Tuning a nanobody against the protein component of ribonuclease P

How does a binder grip a surface where positive charges lie right beside oily side chains? Hydrophobic groups gain from being covered, while lysine and arginine need water or a polar partner, so a binder has to serve both within a small area. That is the problem posed by this site on the protein component of ribonuclease P from Betaproteobacteria, and the binder here is a nanobody of 112 residues. All structures and outcomes below come from a model's predictions, and none was measured in the lab.

Target sequence: MPKSHRLRKANEFSSVIQFKCSASSEFLQIFAKPNNLAHSRLGLIVASKIEQLAAKRNRVKRLLRELFREQQRDLAGLDMVVRLRRPVIRDDSSRMIDEARALMLQLQRCCG

Starting nanobody: EVQLVESGGGLVQAGGSLRLSCVASGIISDDNVMAWYRQPPGNERDWVATILDDLTFYADSVKGRFTVSRDNAKNTLYLQMNSLEPEDTATYYCWDYFRNIWGQGTLVTVSS

Folding the sequences together gives this model.
């Protein structure tokens, strides 16, 4: 995922959160805000208190970035912040990704 | 049904400090997104600070002077306000993002 498609600065994250467009599931909370770009941008919050092993945090980030890349055309014009709410063990990975798809679709209607 | 009650407002001289509290009648957890907003007299409600898990975000006008925190055991959100200015005069509200509920507000008046 190109660096231009990532939210990196704290003010970028807070701007998306301030828009008051969000949805939650068992594993995830997603915030969204319209941008004025031809593409979408992704910010990830995977806190060490939620997932203590760095390798597992990186795995969650990789899975979510892969999903976001696949959904890029459908999410064009939105900035999104995705927060992990619970640890993801191996058996839960597909369920977390299914939740992310459903939440992203829901937020397209709210924000798009 | 969950209710939010703010307290700790009052009259304070410029340069002073106040600590606001927001007590929830229901459970507050790290999964809840909580925020402080303020409404200056005759103006719209403005965002002040957000807390999400261990992450805090601040409006530029209060960054470095205000600190948001939470005590989940007491179901309480705090706003520590330092170096207060007359422009900080407002009714301060806490907000539970997940439940989309507001408190009744607490008035802060900063005199010069």
């Amino acid at each position: 995922m190109p660096k231009s498609h990532r939210l990196r600065k704290a003010n970028e994250f807070s701007s998306v959160i301030q828009f008051k467009c969000s949805a939650s599931s068992e594993f995830l909370q997603i915030f969204a805000k319209p941008n004025n770009l031809a593409h979408s941008r992704l910010g990830l919050i995977v806190a060490s208190k939620i997932e203590q092993l760095a390798a597992k945090r990186n795995r969650v980030k990789r899975l979510l970035r892969e999903l976001f890349r696949e959904q890029q055309r459908d999410l064009a014009g939105l900035d999104m912040v995705v927060r992990l709410r619970r640890p993801v063990i191996r058996d839960d990975s597909s369920r977390m990704i299914d939740e992310a798809r459903a939440l992203m679709l829901q937020l397209q209607r709210c924000c798009g | 049904e969950v209710q939010l009650v703010e307290s700790g407002g009052g009259l304070v001289q410029a340069g002073g400090s106040l600590r606001l509290s927001c007590v929830a009648s229901g459970i507050i957890s790290d999964d809840n997104v909580m925020a402080w907003y303020r409404q200056p007299p005759g103006n719209e409600r403005d965002w002040v600070a957000t807390i999400l898990d261990d992450l805090t975000f601040y409006a530029d006008s209060v960054k470095g002077r205000f600190t948001v925190s939470r005590d989940n055991a007491k179901n309480t959100l705090y706003l520590q306000m330092n170096s207060l200015e007359p422009e900080d005069t407002a009714t301060y509200y806490c907000w539970d993002y997940f439940r989309n509920i507001w408190g009744q507000g607490t008035l802060v008046t900063v005199s010069s």

Residues are numbered sequentially along each chain, without an antibody numbering scheme. The site includes a helical stretch of the target (A10 to Q18), strand residues (S22, Q29, F31, I45 and R83) and loops (K20, and A47 to I50). Every change is made in the nanobody, and each mutant is compared with the reference, meaning the best design up to that point.

1. Q: What does D31R/D54N do? Binder D31, in CDR1, forms salt bridges with target R83 and R85, and D54, in CDR2, forms one with target K49. A: The mutant is less likely to bind, by the model, and the starting design remains the reference. The model cannot place it on the target with confidence. Putting arginine opposite arginines probably causes repulsion, and asparagine gives up the charge that attracted the lysine, but the share of each change is unknown.

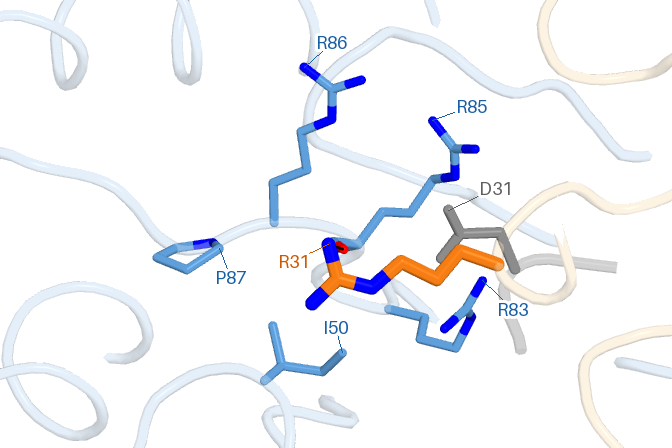
The D31R change near target R83, R85 and R86, with the old side chain in gray, the new one in orange and target residues in blue. Dashes in these pictures mark polar contacts in a single prediction; some don't hold up in repeat predictions, and the text doesn't count them.

2. Q: How does F98I fare? Binder F98 lies in CDR3 and has no lasting contact with the target. A: The change is predicted to be tolerated, with no real gain, and is not kept. Isoleucine makes no consistent contact either, which probably explains why trading a ring for a branched chain matters so little here.

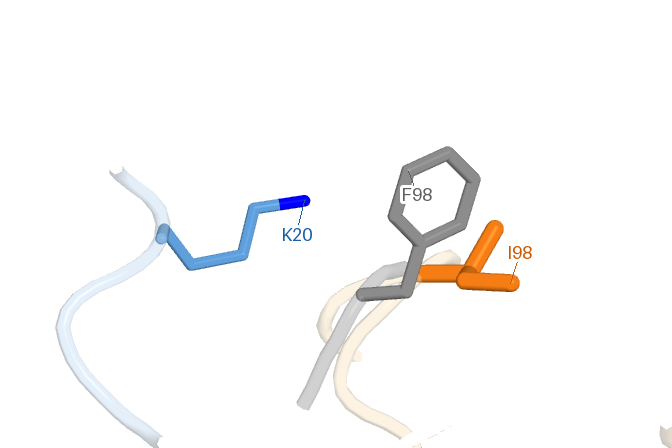
F98I near target K20, with the old binder laid onto the new pose.

3. Q: What about L55F/N100Q? Binder L55, in CDR2, rests against target I45, while N100, in CDR3, has no regular partner on the target. A: This mutant comes out ahead in the prediction and becomes the reference. F55 covers target A47 as well as I45, Q100 grazes target K20, and binder D53 now leans on target R83. Wider cover of a nonpolar patch is a plausible reason, although the pair does not reveal which change is responsible.

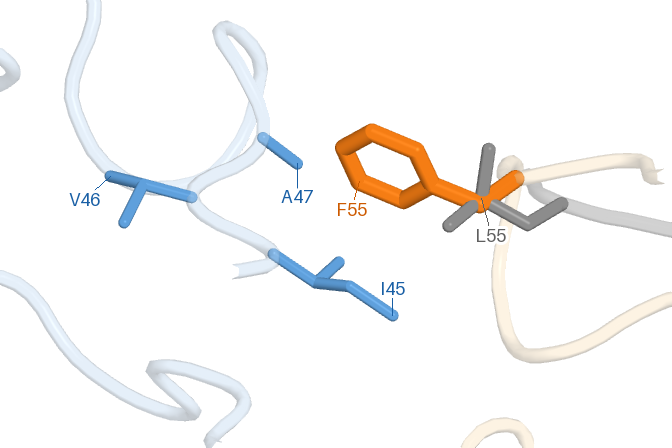
L55F beside target I45, V46 and A47.

4. Q: What is the effect of V33I/L52I? Binder V33, in CDR1, and L52, in CDR2, both touch target I17 and F31, and L52 also meets target R83. A: Predicted binding is weaker, so neither change is kept. I33 retains the partners of valine, but I52 leaves I17 and F31 and lies against target I45 and R83. Binder D53 moves from R83 to target A47 and K49, and D54 gains A47 but loses its salt bridge to K49. Binder D31 loses a backbone hydrogen bond to target Q29. The new shapes seem to shift the loops at the expense of polar contacts.

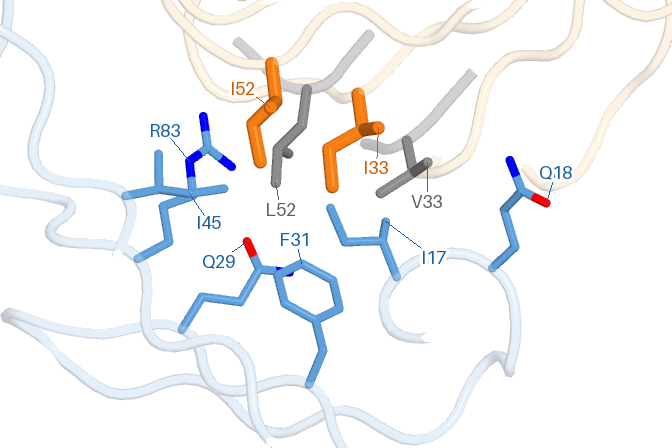
L52I and V33I among target I17, F31, I45 and R83.

5. Q: Where does F57I/Y97L lead? Binder F57, in CDR2, lies on the target helix at A10, F13 and I17. Y97, in CDR3, contacts target Q18, F19, K20 and F31 and hydrogen-bonds to S22. A: The pair is computed to be unfavorable and is dropped. No reliable complex emerges. Shrinking both aromatic residues at once may remove too much contact surface, but the loss cannot be assigned to either one.

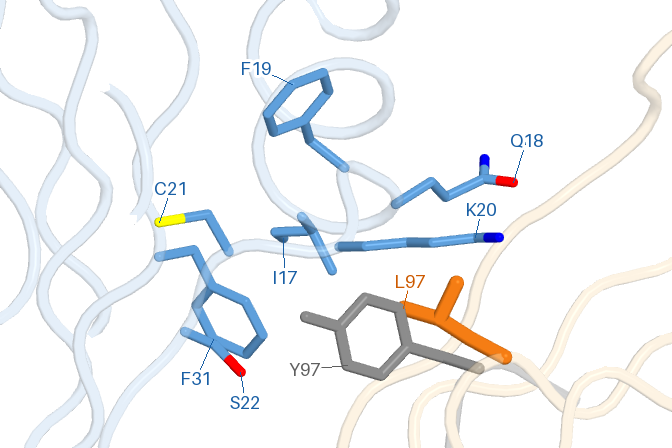
Y97L near target Q18, F19, K20, S22 and F31.

6. Q: What does V33I do alone? Binder V33 sits against target I17 and F31. A: It is predicted to be severely damaging, and the reference stands. The model finds no convincing way to dock the mutant. Isoleucine is only one carbon larger than valine, so the fit in this version of the nanobody may leave little room, though no contacts are available to confirm that.

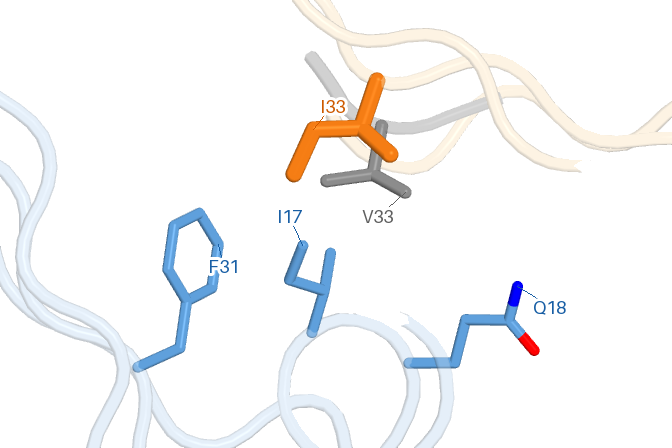
V33I next to target I17, Q18 and F31.

7. Q: And V33I/F55V/F98K? Binder V33 touches target I17 and F31, F55 covers target I45 and A47, and F98 stays clear of the target. A: This mutant is more likely to bind, by the model, and all three changes go into the new reference. I33 and V55 keep the partners of the residues they replace, and K98 finds none. Elsewhere, binder D30 settles against target K49, L52 against I45 and D53 against A47, while binder D31 gives up its bonds to target Q29, R83 and R85. Since V33I alone fared so poorly, its effect evidently depends on the other positions. Perhaps the smaller residue at 55 lets the nanobody seat itself in a way that accommodates isoleucine.

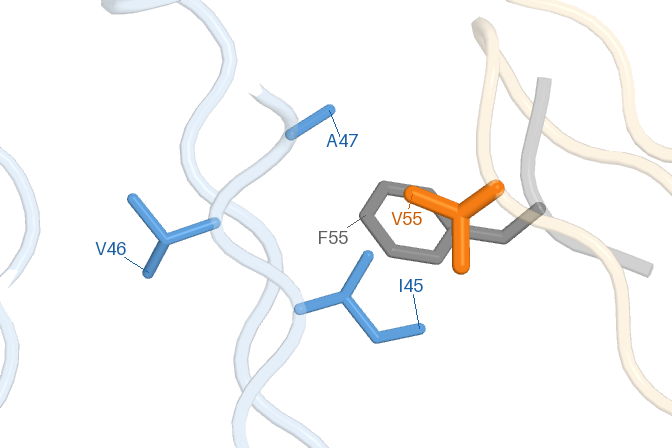
F55V beside target I45, V46 and A47.

8. Q: What follows from V55A? Binder V55 is in contact with target I45 and A47. A: The mutant falls far behind in the prediction and is discarded. Its position on the target becomes uncertain. Leucine, phenylalanine and valine all reach I45 from here, and the lone methyl group of alanine is probably too short to do so.

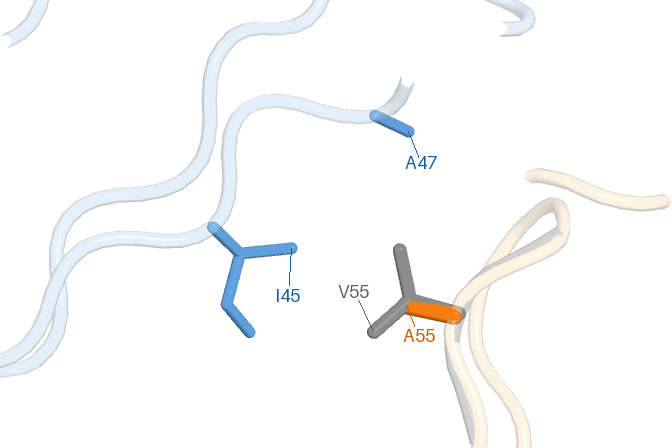
V55A near target I45 and A47.

9. Q: What happens with I33V, which restores the starting residue? Binder I33 lies against target I17 and F31. A: Predicted binding weakens, so isoleucine stays. Valine touches the same residues, and binder D31 regains its hydrogen bond to target Q29 and its salt bridges to R83 and R85. However, the contacts of binder D30, L52 and D53 with target K49, I45 and A47, respectively, disappear. With V55 and K98 present, the extra carbon at 33 appears to favor a seating that is worth more than those salt bridges.

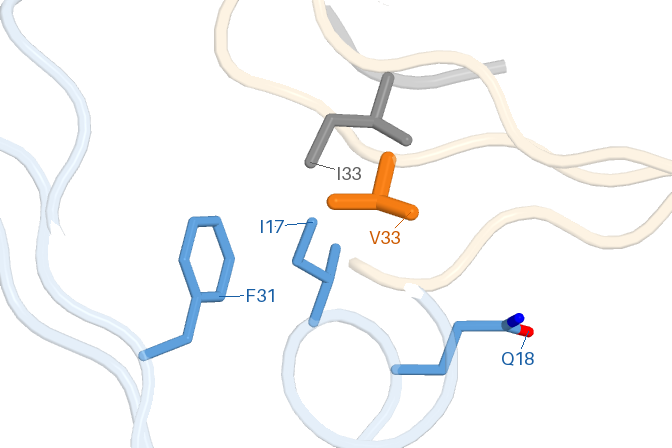
I33V next to target I17, Q18 and F31.

10. Q: How does the model treat D54N/F57I? Binder D54 hydrogen-bonds to target S48 and to the backbone of K49, and F57 contacts target A10, F13 and I45. A: The mutant comes out behind, and the reference is unchanged. N54 preserves the hydrogen bonds, whereas I57 only brushes target A10, F13 and S14. Looser contact with the helix could be the cause, but so could the loss of negative charge beside K49.

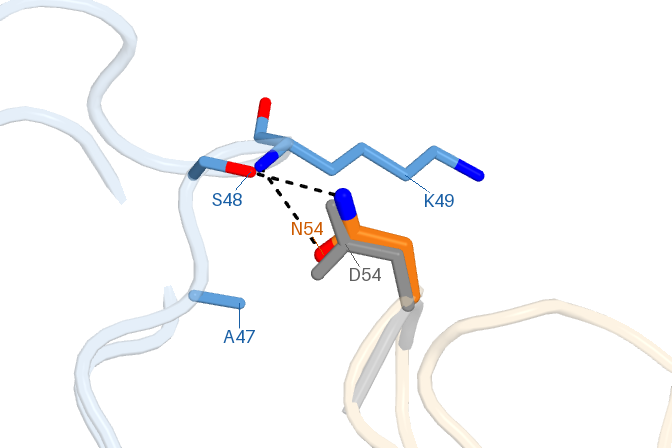
D54N at the target loop of A47, S48 and K49.

11. Q: What does F57L bring? The ring of binder F57 meets target A10, F13 and I45. A: The change is computed to be favorable and is carried forward. Of those partners, L57 keeps only A10, so the contacts do not explain the gain. Leucine branches farther from the backbone than isoleucine and is less bulky than phenylalanine, which may let it sit more comfortably against the helix.

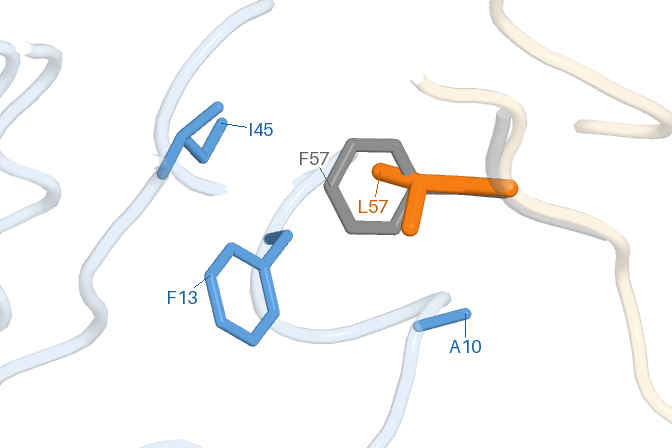
F57L near target A10, F13 and I45.

12. Q: What is the result of I33F/L52Y? Binder I33 touches target I17 and F31, and L52 touches target I45 and R83. A: The mutant is much less likely to bind, by the model, and is set aside. No trustworthy arrangement of the complex is found. Both positions lie in the middle of the interface, where aromatic rings probably crowd the target, although either change might account for the result.

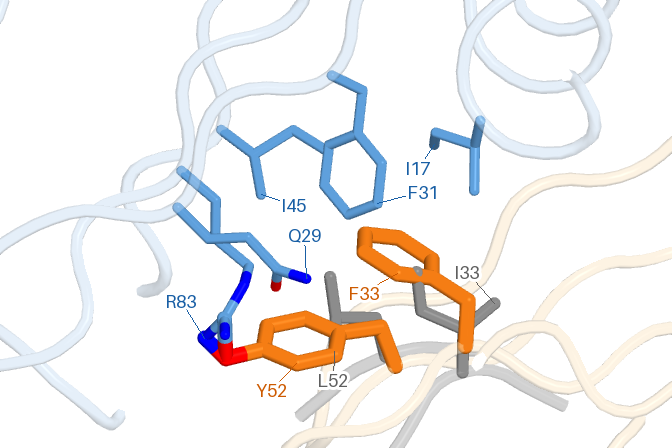
I33F and L52Y among target I17, F31, I45 and R83.

13. Q: What comes of W95F? Binder W95, in CDR3, rests on target Q18. A: Predicted binding is far weaker, and tryptophan is retained. The model no longer settles on a binding position. So modest a contact hardly explains so large an effect. The bigger indole ring may also support the shape of CDR3 and the nanobody surface around it.

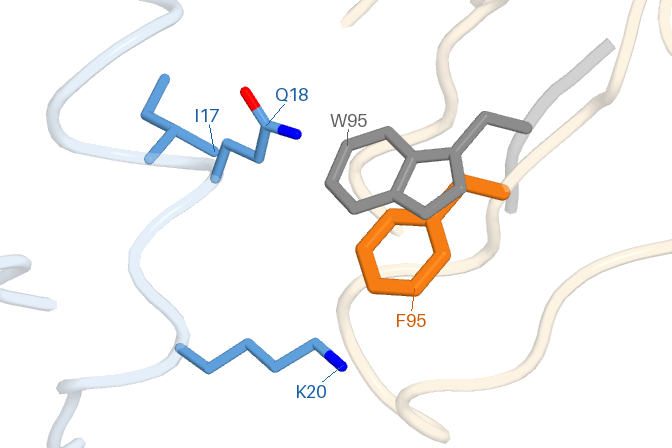
W95F near target I17, Q18 and K20.

14. Q: What about Q100N, a return to the starting residue? Binder Q100 lies against target K20. A: It is predicted to be advantageous and enters the reference. N100 still touches K20, binder W95 and Y97 now do so too, and Y97 adds a backbone hydrogen bond to it. The shorter amide probably lets CDR3 draw closer to this lysine. That hints that L55F supplied the gain in mutant 3, though the surrounding sequence has since changed.

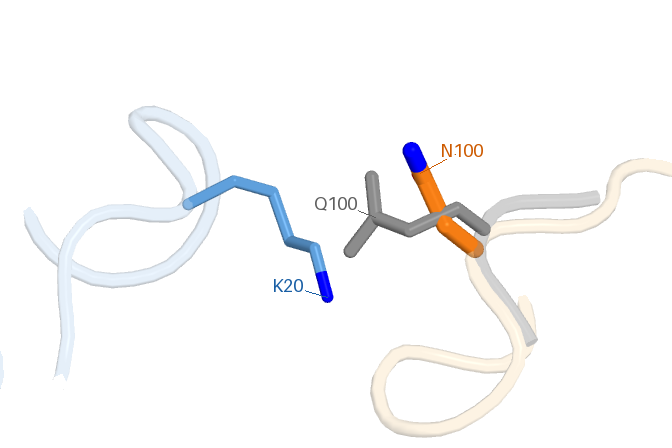
Q100N beside target K20.

15. Q: How does L57R turn out? Binder L57 now contacts target A10 and F13. A: The change is computed to be strongly unfavorable, so leucine stays. The mutant cannot be docked with any certainty. A long, charged side chain is probably a poor match for this nonpolar face of the helix, especially on a target already rich in positive charge.

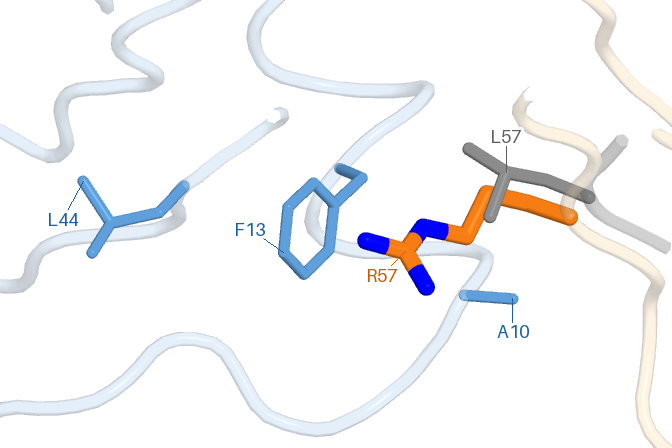
L57R near target A10, F13 and L44.

16. Q: What does Y97E do? Binder Y97 touches target I17, K20 and F31, with a backbone hydrogen bond to K20 and another hydrogen bond to S22. A: The prediction is essentially level, and the reference keeps tyrosine. E97 contacts only F31. Binder Y37 loses its hold on target Q18 and W95 loses K20, while I33 picks up target R83. The contacts do not explain why these losses cost so little, though general attraction between glutamate and the basic target may compensate.

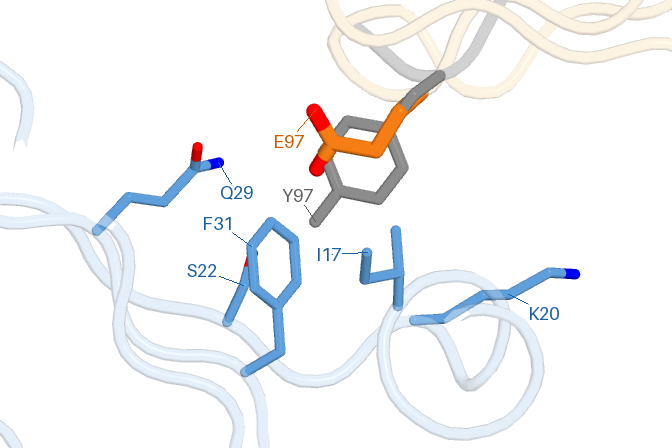
Y97E near target I17, K20, S22 and F31.

17. Q: What is the effect of D30S? Binder D30, in CDR1, lies against target K49 and forms a salt bridge with it. A: Predicted binding is about the same, and the change is not adopted. Serine has no lasting contact with the target. The salt bridge may be exposed enough that water replaces it at little cost.

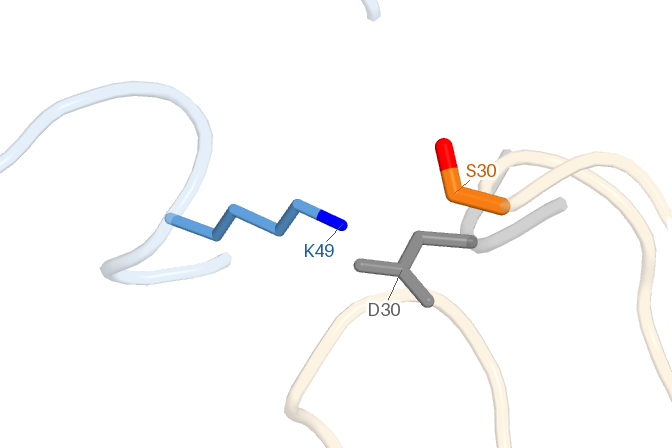
D30S near target K49.

The best design overall is mutant 14, which differs from the start by V33I/L55V/F57L/F98K. It comes out far ahead of the starting nanobody in the prediction, and its interface is modelled with confidence.

Final nanobody: EVQLVESGGGLVQAGGSLRLSCVASGIISDDNIMAWYRQPPGNERDWVATILDDVTLYADSVKGRFTVSRDNAKNTLYLQMNSLEPEDTATYYCWDYKRNIWGQGTLVTVSS

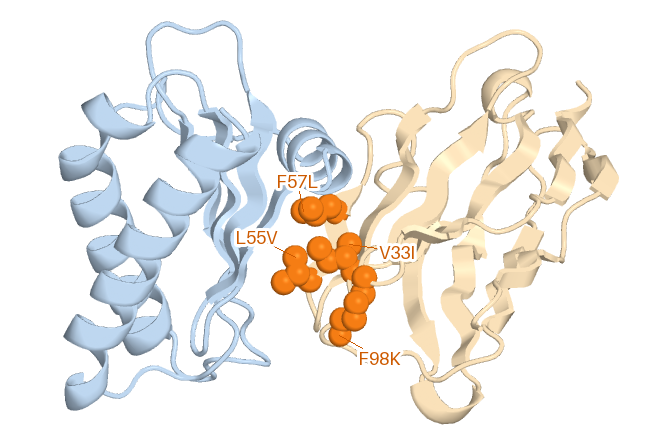
The whole final complex, with the target in pale blue, the binder in pale orange and the side chains that differ from the start as orange spheres.

What, then, does this target want from a binder? The predictions favor a core of medium-sized aliphatic side chains: I33 on target I17 and F31, L52 on I45 and R83, V55 on I45 and A47, and L57 on A10 and F13. These need to be chosen together, since isoleucine at 33 helps alongside V55 and K98 but hurts alongside F55 and F98. In CDR3, the model prefers tryptophan at 95, which meets target I17, Q18 and K20, and the short amide of N100 beside K20. From the framework, binder Y37 hydrogen-bonds to target Q18, and W47 covers target A10, N11 and S14.

Around that core, binder D53 pairs with target R83 and D54 hydrogen-bonds to the loop at S48 and K49. Keeping these acidic is reasonable, although neither is tested alone. Binder positions 30, 97 and 98 accept the single changes tried with little predicted effect, so a visible salt bridge or hydrogen bond is not always an important one. The predictions argue against alanine at 55, arginine at 57 and phenylalanine at 95. On the weaker evidence of combined changes, they also discourage aromatic rings at 33 and 52, isoleucine at 57, and a positive charge at 31 facing the target's arginines.